A nanobody interface on the helix and strand surface of a RelE/StbE toxin

The surface covered by the binder consisted of a helical face and an adjoining β-strand near the target's N terminus, where charged side chains lay among hydrophobic ones. The target was a type II toxin-antitoxin mRNA interferase toxin of the RelE/StbE family from Hyphomicrobiales, and the binder was a nanobody (VHH). All structures and effects reported here were predicted rather than measured, and real binding may differ.

Target sequence: MRLVWARYALDDRDTIFSYIERENPRAAVHVDEEIVSAVRRLLDFPESGRPGRIAGTRELVIPRTPYIAAYMVMEDRIRILRVLHGAQKWPSELDDG

Starting nanobody: QVQLVESGGGLVQAGGSLRLSCAASGSISGIIDEGWYRQAPGKQRELVATIFYRGRTEYADSVKGRFTISRDNAKNTVYLQMNSLKPEDTAVYYCRHILMRGGELSSYWGQGTQVTVSS

Here is the predicted structure of the unmutated complex.
Amino acid sequence: MRLVWARYALDDRDTIFSYIERENPRAAVHVDEEIVSAVRRLLDFPESGRPGRIAGTRELVIPRTPYIAAYMVMEDRIRILRVLHGAQKWPSELDDG
Amino acid sequence: QVQLVESGGGLVQAGGSLRLSCAASGSISGIIDEGWYRQAPGKQRELVATIFYRGRTEYADSVKGRFTISRDNAKNTVYLQMNSLKPEDTAVYYCRHILMRGGELSSYWGQGTQVTVSS
């Protein structure tokens, strides 16, 4: 099983980091580590997220953060589509970049 | 590619200690975490300890206070110091490295090293 971050998901990670870093660089590092560590566990437990709000996707709540990873489980890979704030309006489609 | 070679397993009496080593070779840039897993006969492979590239560690509850994971970056080697060993620690121990390159996470496993703890 392979796990691939879409370009938009990597951009989301960078945007989140930069936003937090302005006020608290240590918190920015911590949140990014929570995102990465939660996502990498999908290698072992690809179905651990809930069915997503967009058909064909799943959602993984990132512990101790307000963020959710939207992803797809495919035959040979897991694709991380986006990392989005759970309380904000999501796009109607999850482009992967 | 990444190749991982475990060493340091063996037979030890309960209460004893062992230190496992996992030497990495090949293209090792982009490490996310490095860890030790174990599999006892008839059981699923379970996480024992993980060290993230910035140094945060996580341990299974069953080994907290007895096992310590550490890393020597100069040697590309990860260690598992196992103290106060118990018969229930008997298992094949595997090291695992997770790397990210070009937006892809890759998982690499060692061949395993047997640890047997006799009473």
């Amino acid at each position: 099983m392979r796990l691939v971050w879409a370009r938009y998901a990597l951009d989301d990670r960078d945007t989140i980091f930069s936003y937090i870093e302005r006020e608290n660089p240590r918190a920015a590092v911590h949140v990014d580590e929570e995102i990465v560590s939660a996502v990498r566990r999908l290698l072992d437990f690809p179905e651990s997220g809930r069915p997503g709000r967009i058909a064909g996707t799943r959602e993984l709540v990132i512990p101790r953060t307000p963020y959710i990873a939207a992803y797809m489980v495919m035959e040979d890979r897991i694709r991380i589509l986006r990392v989005l704030h759970g309380a904000q309006k999501w796009p109607s489609e999850l482009d992967d970049g | 590619q990444v190749q991982l070679v475990e060493s340091g397993g063996g037979l030890v009496q309960a209460g004893g200690s062992l230190r496992l080593s996992c030497a990495a070779s090949g293209s090792i840039s982009g490490i996310i975490d490095e860890g030790w897993y174990r599999q006892a006969p008839g059981k699923q492979r379970e996480l024992v300890a993980t060290i993230f590239y910035r140094g945060r560690t996580e341990y299974a509850d069953s080994v907290k206070g007895r096992f310590t994971i550490s890393r020597d970056n100069a040697k590309n080697t990860v260690y598992l110091q196992m103290n106060s060993l118990k018969p229930e620690d008997t298992a094949v121990y595997y090291c695992r490295h997770i790397l990210m390159r070009g937006g892809e996470l890759s998982s690499y496993w060692g061949q395993g090293t047997q640890v047997t703890v006799s009473s």

Residues were numbered sequentially along each chain, without an antibody numbering scheme. In the starting model, CDR1, CDR2 and framework residue Y37 of the nanobody faced the target helix that carries V36, R40 and R41, while CDR3 reached from that helix to the strand. Each step introduced replacements into the working design, the best nanobody up to that point.

1. I98L/G103Y altered CDR3, where I98 had rested against target R40 and L43, and G103 had formed a backbone hydrogen bond with target W5. The variant ranked far worse and was discarded. It could not be placed reliably on the target, possibly because tyrosine crowded a backbone pairing suited to glycine.

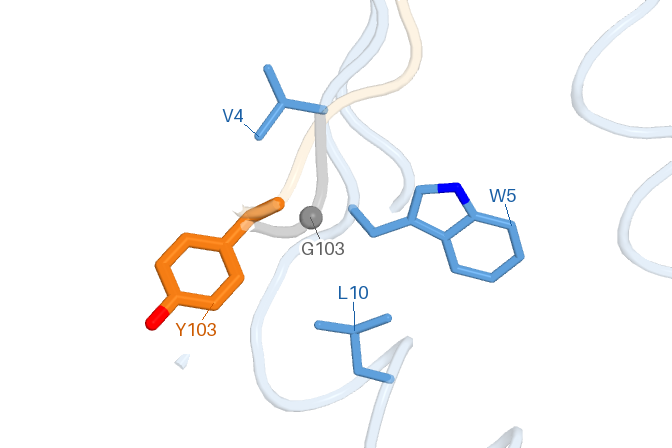
G103Y overlaid on the earlier pose, with the old residue in gray, the new side chain in orange and target V4, W5 and L10 in blue. These views use one predicted model apiece and draw its polar contacts as dashes; the text goes by what most predictions agree on, which may be fewer bonds.

2. In R56H/E104Y, the CDR2 arginine had paired with target E34 while lying near R64, and the CDR3 glutamate had paired with target R2 and touched V4. A large predicted loss followed. No dependable pose emerged, and the removal of salt bridges from both loops was a plausible cause.

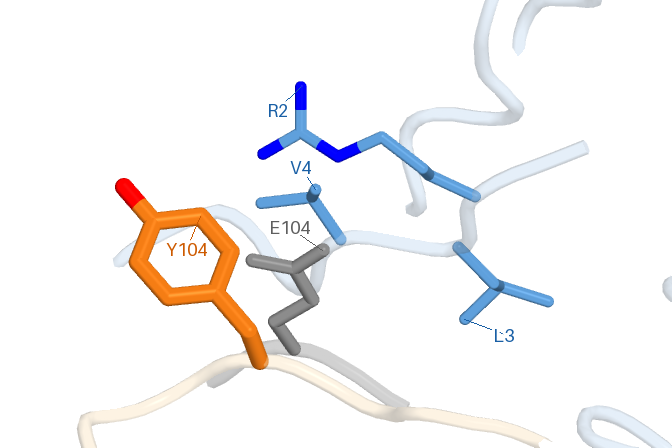
E104Y overlaid on the earlier pose, beside target R2, L3 and V4.

3. I32T/R96E changed a CDR1 contact with target V36 and a CDR3 arginine that formed a salt bridge with target D44, close to R40. The variant was predicted to bind much more weakly. Its placement was uncertain, but glutamate would be expected to repel D44.

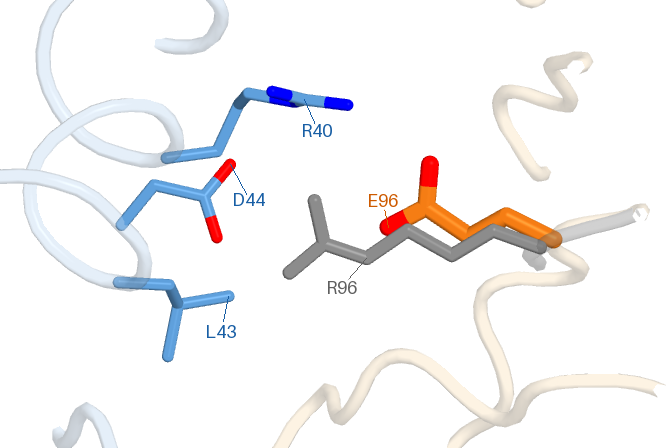
R96E overlaid on the earlier pose, near target R40, L43 and D44.

4. I32V/M100E shortened the side chain on target V36 and replaced a CDR3 methionine that lay against target W5. This variant ranked better and became the working design. V32 still touched V36, while E100 formed a hydrogen bond with W5 and a salt bridge with target R13. These polar contacts offered a likely explanation, although neither replacement was tested alone.

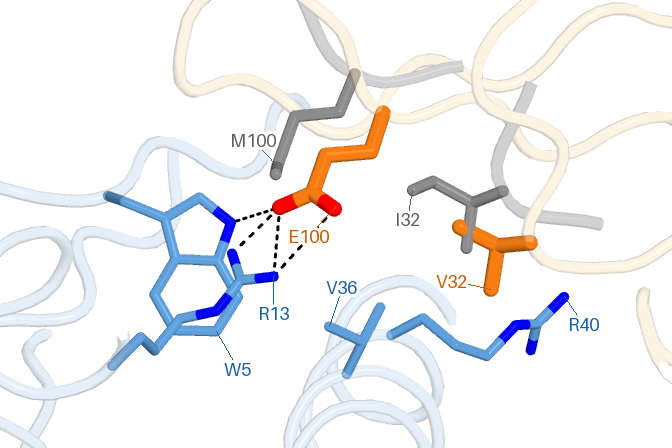
I32V/M100E with target W5, R13, V36 and R40.

5. R56Y/E100V removed an arginine that now sat near the like charges of target R41 and R64, together with the glutamate bonded to W5 and R13. The predicted loss was large. No pose was trustworthy, but valine could form neither polar bond, which may have outweighed any relief of repulsion.

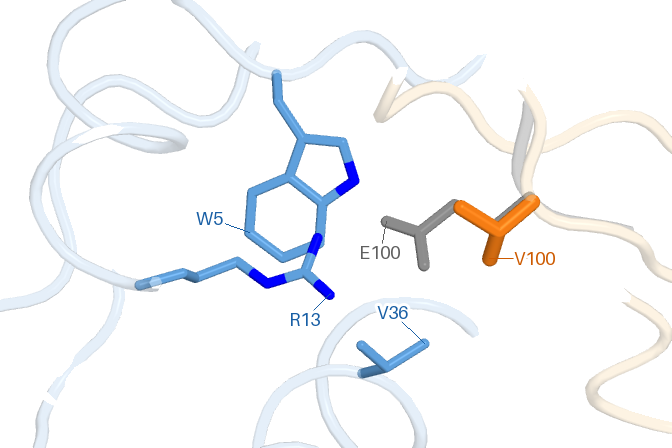
E100V overlaid on the earlier pose, near target W5, R13 and V36.

6. V32W/D33L changed adjacent CDR1 residues, one touching target V36 and the other forming a salt bridge with R40. The pair ranked far worse, with no reliable binding geometry. Tryptophan may have been too bulky, and leucine offered no charge to complement R40.

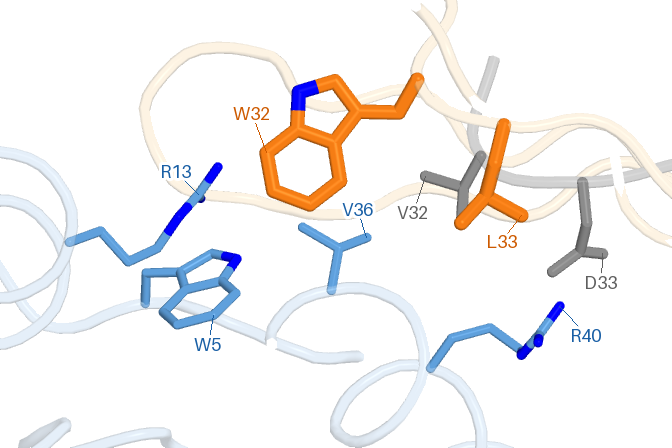
V32W/D33L with target W5, R13, V36 and R40.

7. V32Q/R96P replaced the binder's partners for target V36 and D44. Binding was predicted to be much weaker. Q32 only grazed target R40, and P96 made no consistent contact. The nanobody shifted, bringing its L47, F52 and R56 to target R41, E33 and the H30 backbone, respectively, and breaking the salt bridge between its E58 and R41. Proline may have distorted the base of CDR3 as well as removing its positive charge.

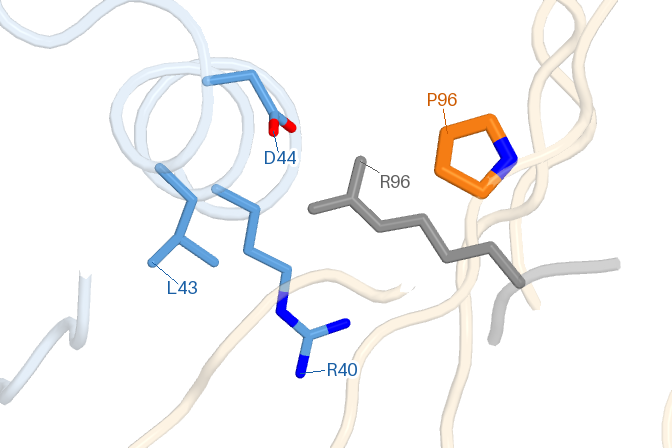
R96P with target R40, L43 and D44.

8. E100M/L105A exchanged the partner of target W5 and R13 for the original methionine, and truncated a leucine that touched target L3 and R40 while pairing with the L3 backbone. The result ranked far worse and lacked a credible pose. Since the starting design had accommodated M100, the loss of hydrophobic bulk at position 105 probably contributed.

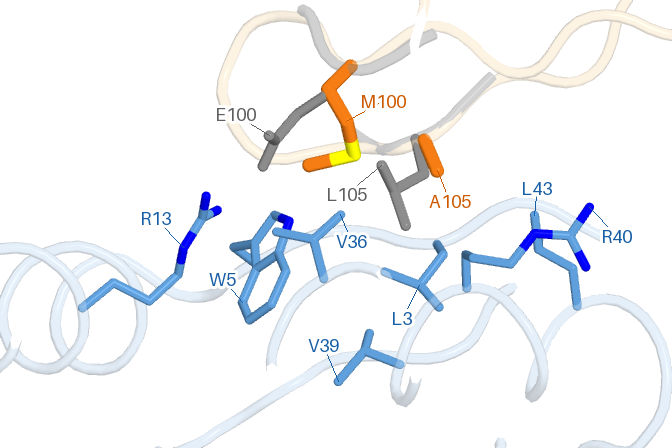
E100M/L105A overlaid on the earlier pose, among target L3, W5, R13, R40 and L43.

9. R96K/L105V made conservative replacements at the salt bridge to target D44 and the contact with L3 and R40. The outcome was a large predicted loss. The complex was too uncertain to interpret, although a short, β-branched valine may have failed to fill the space between strand and helix.

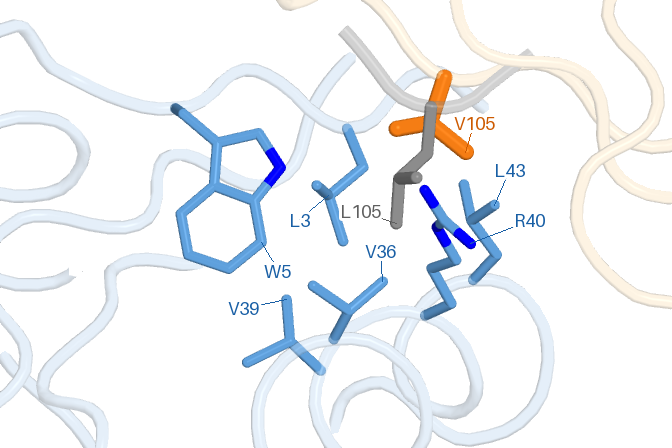
L105V among target L3, W5, V36, V39, R40 and L43.

10. R54K/R96Q altered a CDR2 arginine that lay against target V29 and paired with E33, along with the arginine paired with D44. The variant was predicted to bind far more weakly. K54 retained only V29, and Q96 formed a hydrogen bond with target R40. Elsewhere, binder L105 gained contact with V36 and binder E104 lost V4. The new contacts apparently did not compensate for the missing salt bridges.

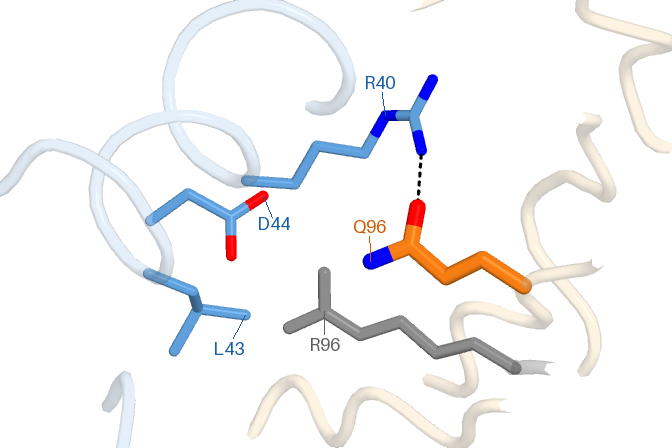
R96Q with target R40, L43 and D44.

11. R56Y/R96Y put tyrosines in place of the arginine near target R41 and R64 and the arginine paired with D44. It ranked far worse, and its pose was unresolved. Loss of the D44 pairing was again a candidate cause, although a cost at position 56 could not be excluded.

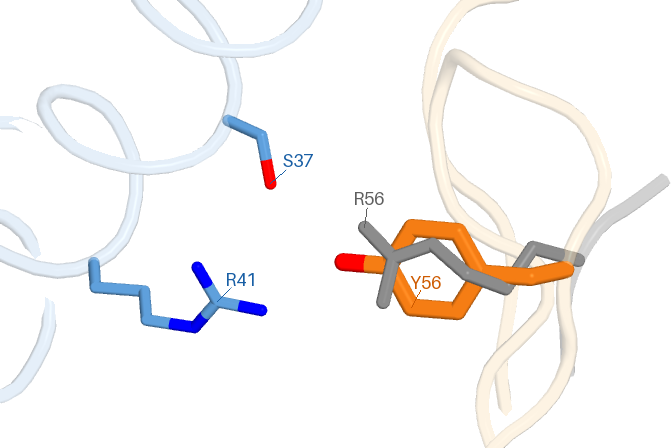
R56Y overlaid on the earlier pose, near target S37 and R41.

12. E100I/G103D changed the glutamate bonded to target W5 and R13 and the glycine paired with the W5 backbone. Predicted binding fell sharply, and no dependable complex was obtained. Isoleucine could not pair with R13, and aspartate may have fitted poorly against the strand.

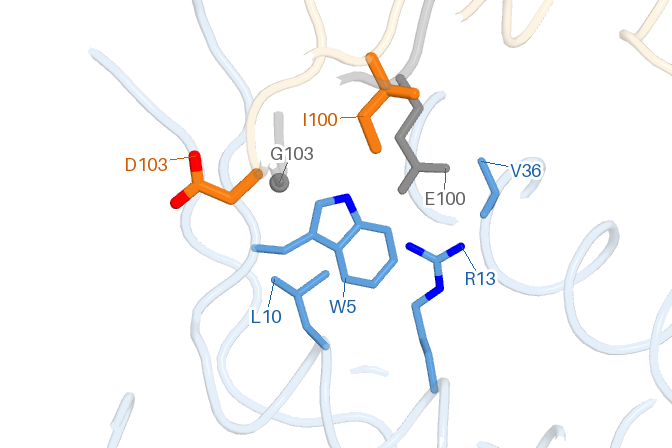
E100I/G103D with target W5, L10, R13 and V36.

13. V32L/G103M enlarged the residues that met target V36 and the W5 backbone. This combination ranked far worse and had no well-defined placement. As with tyrosine and aspartate, methionine at position 103 may have disturbed a loop shape that favored glycine, although L32 could also have contributed.

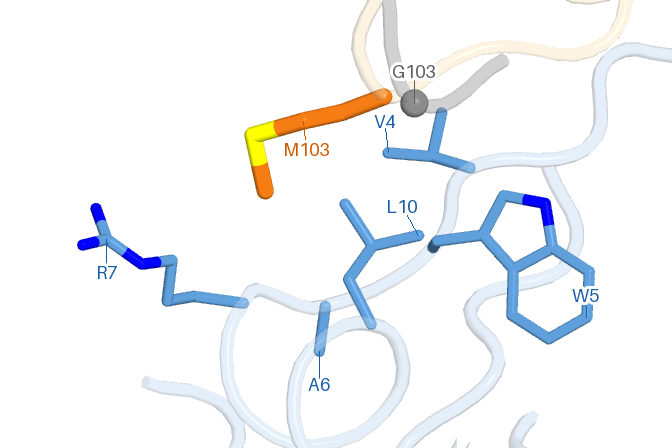
G103M beside target V4, W5, A6, R7 and L10.

14. D33S/E100Q neutralized the acid paired with target R40 and the acid bonded to R13 and W5. A large loss was predicted, and the pose was unreliable. Both new residues could still form hydrogen bonds, which suggested that the charge itself mattered at one or both sites.

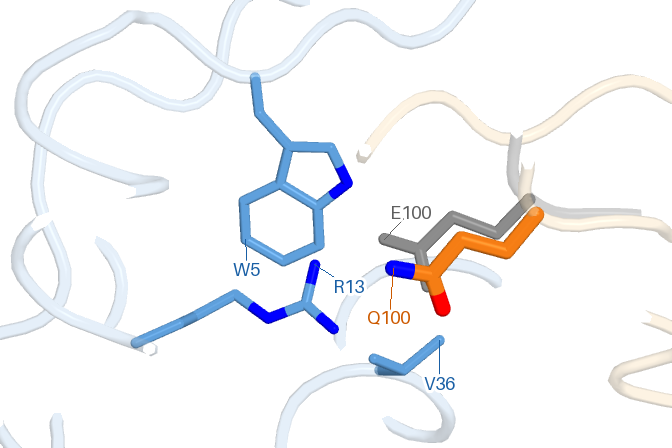
E100Q overlaid on the earlier pose, near target W5, R13 and V36.

15. I98V/L105M varied two CDR3 residues lying against target R40, the second of which also contacted L3. The variant was predicted to bind more tightly and became the working design. V98 stayed on R40, while M105 kept the leucine's contacts, including the backbone hydrogen bond, and also reached target L43. Binder E100 additionally settled against W5. Flexible methionine may have filled this hydrophobic patch better beside a smaller neighbor.

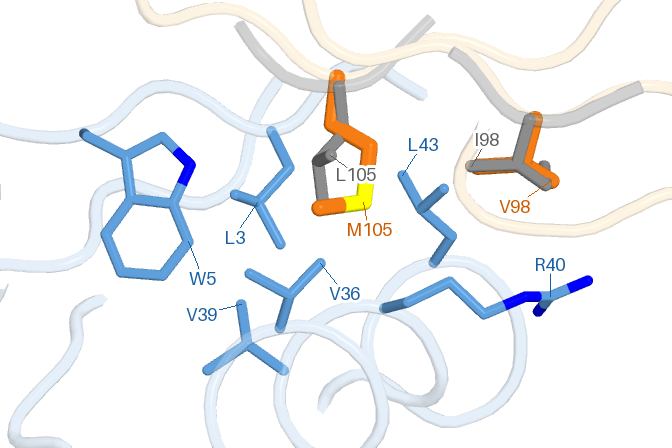
I98V/L105M among target L3, W5, V36, V39, R40 and L43.

16. R54H/R96K replaced the arginines paired with target E33 and D44. The design ranked far worse. H54 touched E33 without a salt bridge, whereas K96 preserved the bridge to D44. Binder Y37, V98 and M105 gained contacts with target D44, L43 and W5, respectively, and R56 moved clear of R41, but V32 and E100 lost their packing against V36 and W5. The missing E33 pairing was a plausible cause, though these mixed changes did not settle the matter.

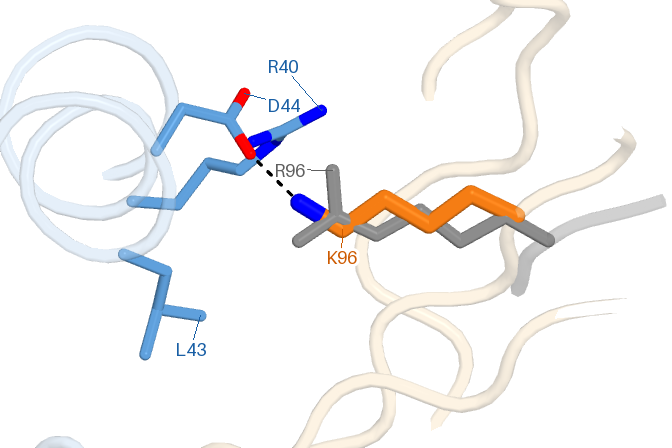
R96K with target R40, L43 and D44.

17. F52W/Y53R changed CDR2, where F52 only brushed target S37 and R41 and Y53 had no persistent contact. The pair gave a predicted gain and was carried forward. W52 lay against S37, R40 and R41, and R53 lightly touched target E33. The larger ring probably covered the helix more fully, and the added positive charge near E33 may also have helped.

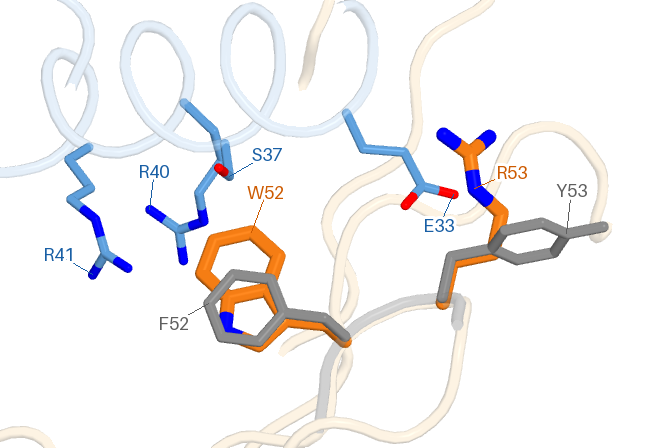
F52W/Y53R with target E33, S37, R40 and R41.

18. V98W/E104V enlarged the residue on target R40 and removed the acid paired with R2. Much weaker binding was predicted. W98 touched R40 and L43, and V104 touched R2 and V4 without a salt bridge. CDR2 gained contacts with target V29, H30 and E33, but binder V32 lost its packing against V36 and R40, as did D33 against R40. Tryptophan may have displaced CDR1, compounding the lost charge pair.

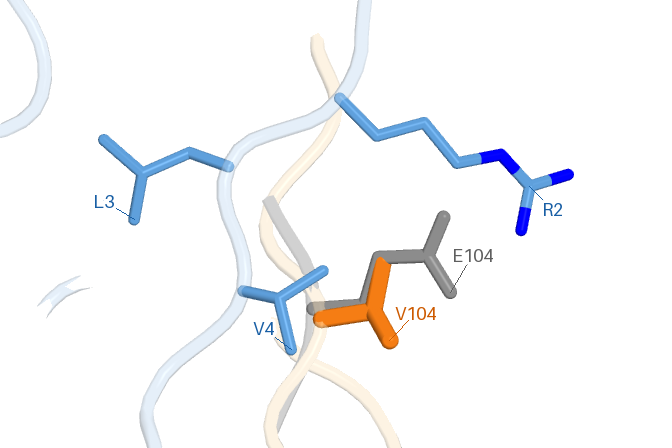
E104V beside target R2, L3 and V4.

The best design was that of step 17, which carried I32V/F52W/Y53R/I98V/M100E/L105M. It ranked far better than the starting nanobody, and its interface was predicted with confidence.

Final nanobody: QVQLVESGGGLVQAGGSLRLSCAASGSISGIVDEGWYRQAPGKQRELVATIWRRGRTEYADSVKGRFTISRDNAKNTVYLQMNSLKPEDTAVYYCRHVLERGGEMSSYWGQGTQVTVSS

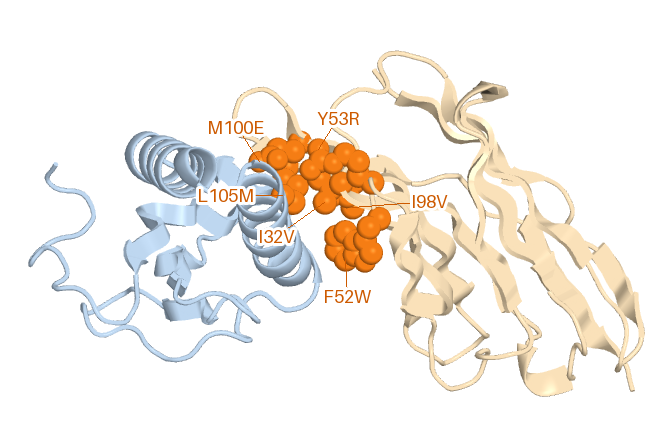
The final complex, with the target in pale blue, the nanobody in pale orange and side chains that differ from the start as orange spheres.

Overall, the predictions favored a binder that complemented the target's charges. Binder D33, E58, E100 and E104 paired with target R40, R41, R13 and R2, respectively, while binder R54 and R96 paired with E33 and D44. Target R40 was central, forming a hydrogen bond with binder Y37 and lying among the binder's hydrophobic side chains. The favored set comprised small valines at 32 and 98, a broad aromatic ring at 52 and a flexible methionine at 105. Along the strand, binder G103 and M105 formed backbone hydrogen bonds with target W5 and L3.

The predictions disfavored variants that removed salt bridges, replaced R96 even with lysine, added a side chain at 103, shortened residue 105, or placed tryptophan at 32 or 98. Variants lacking R56 also ranked far worse, despite its proximity to positive target residues. Because every replacement was made alongside another, these preferences were better supported as a pattern than at any single position.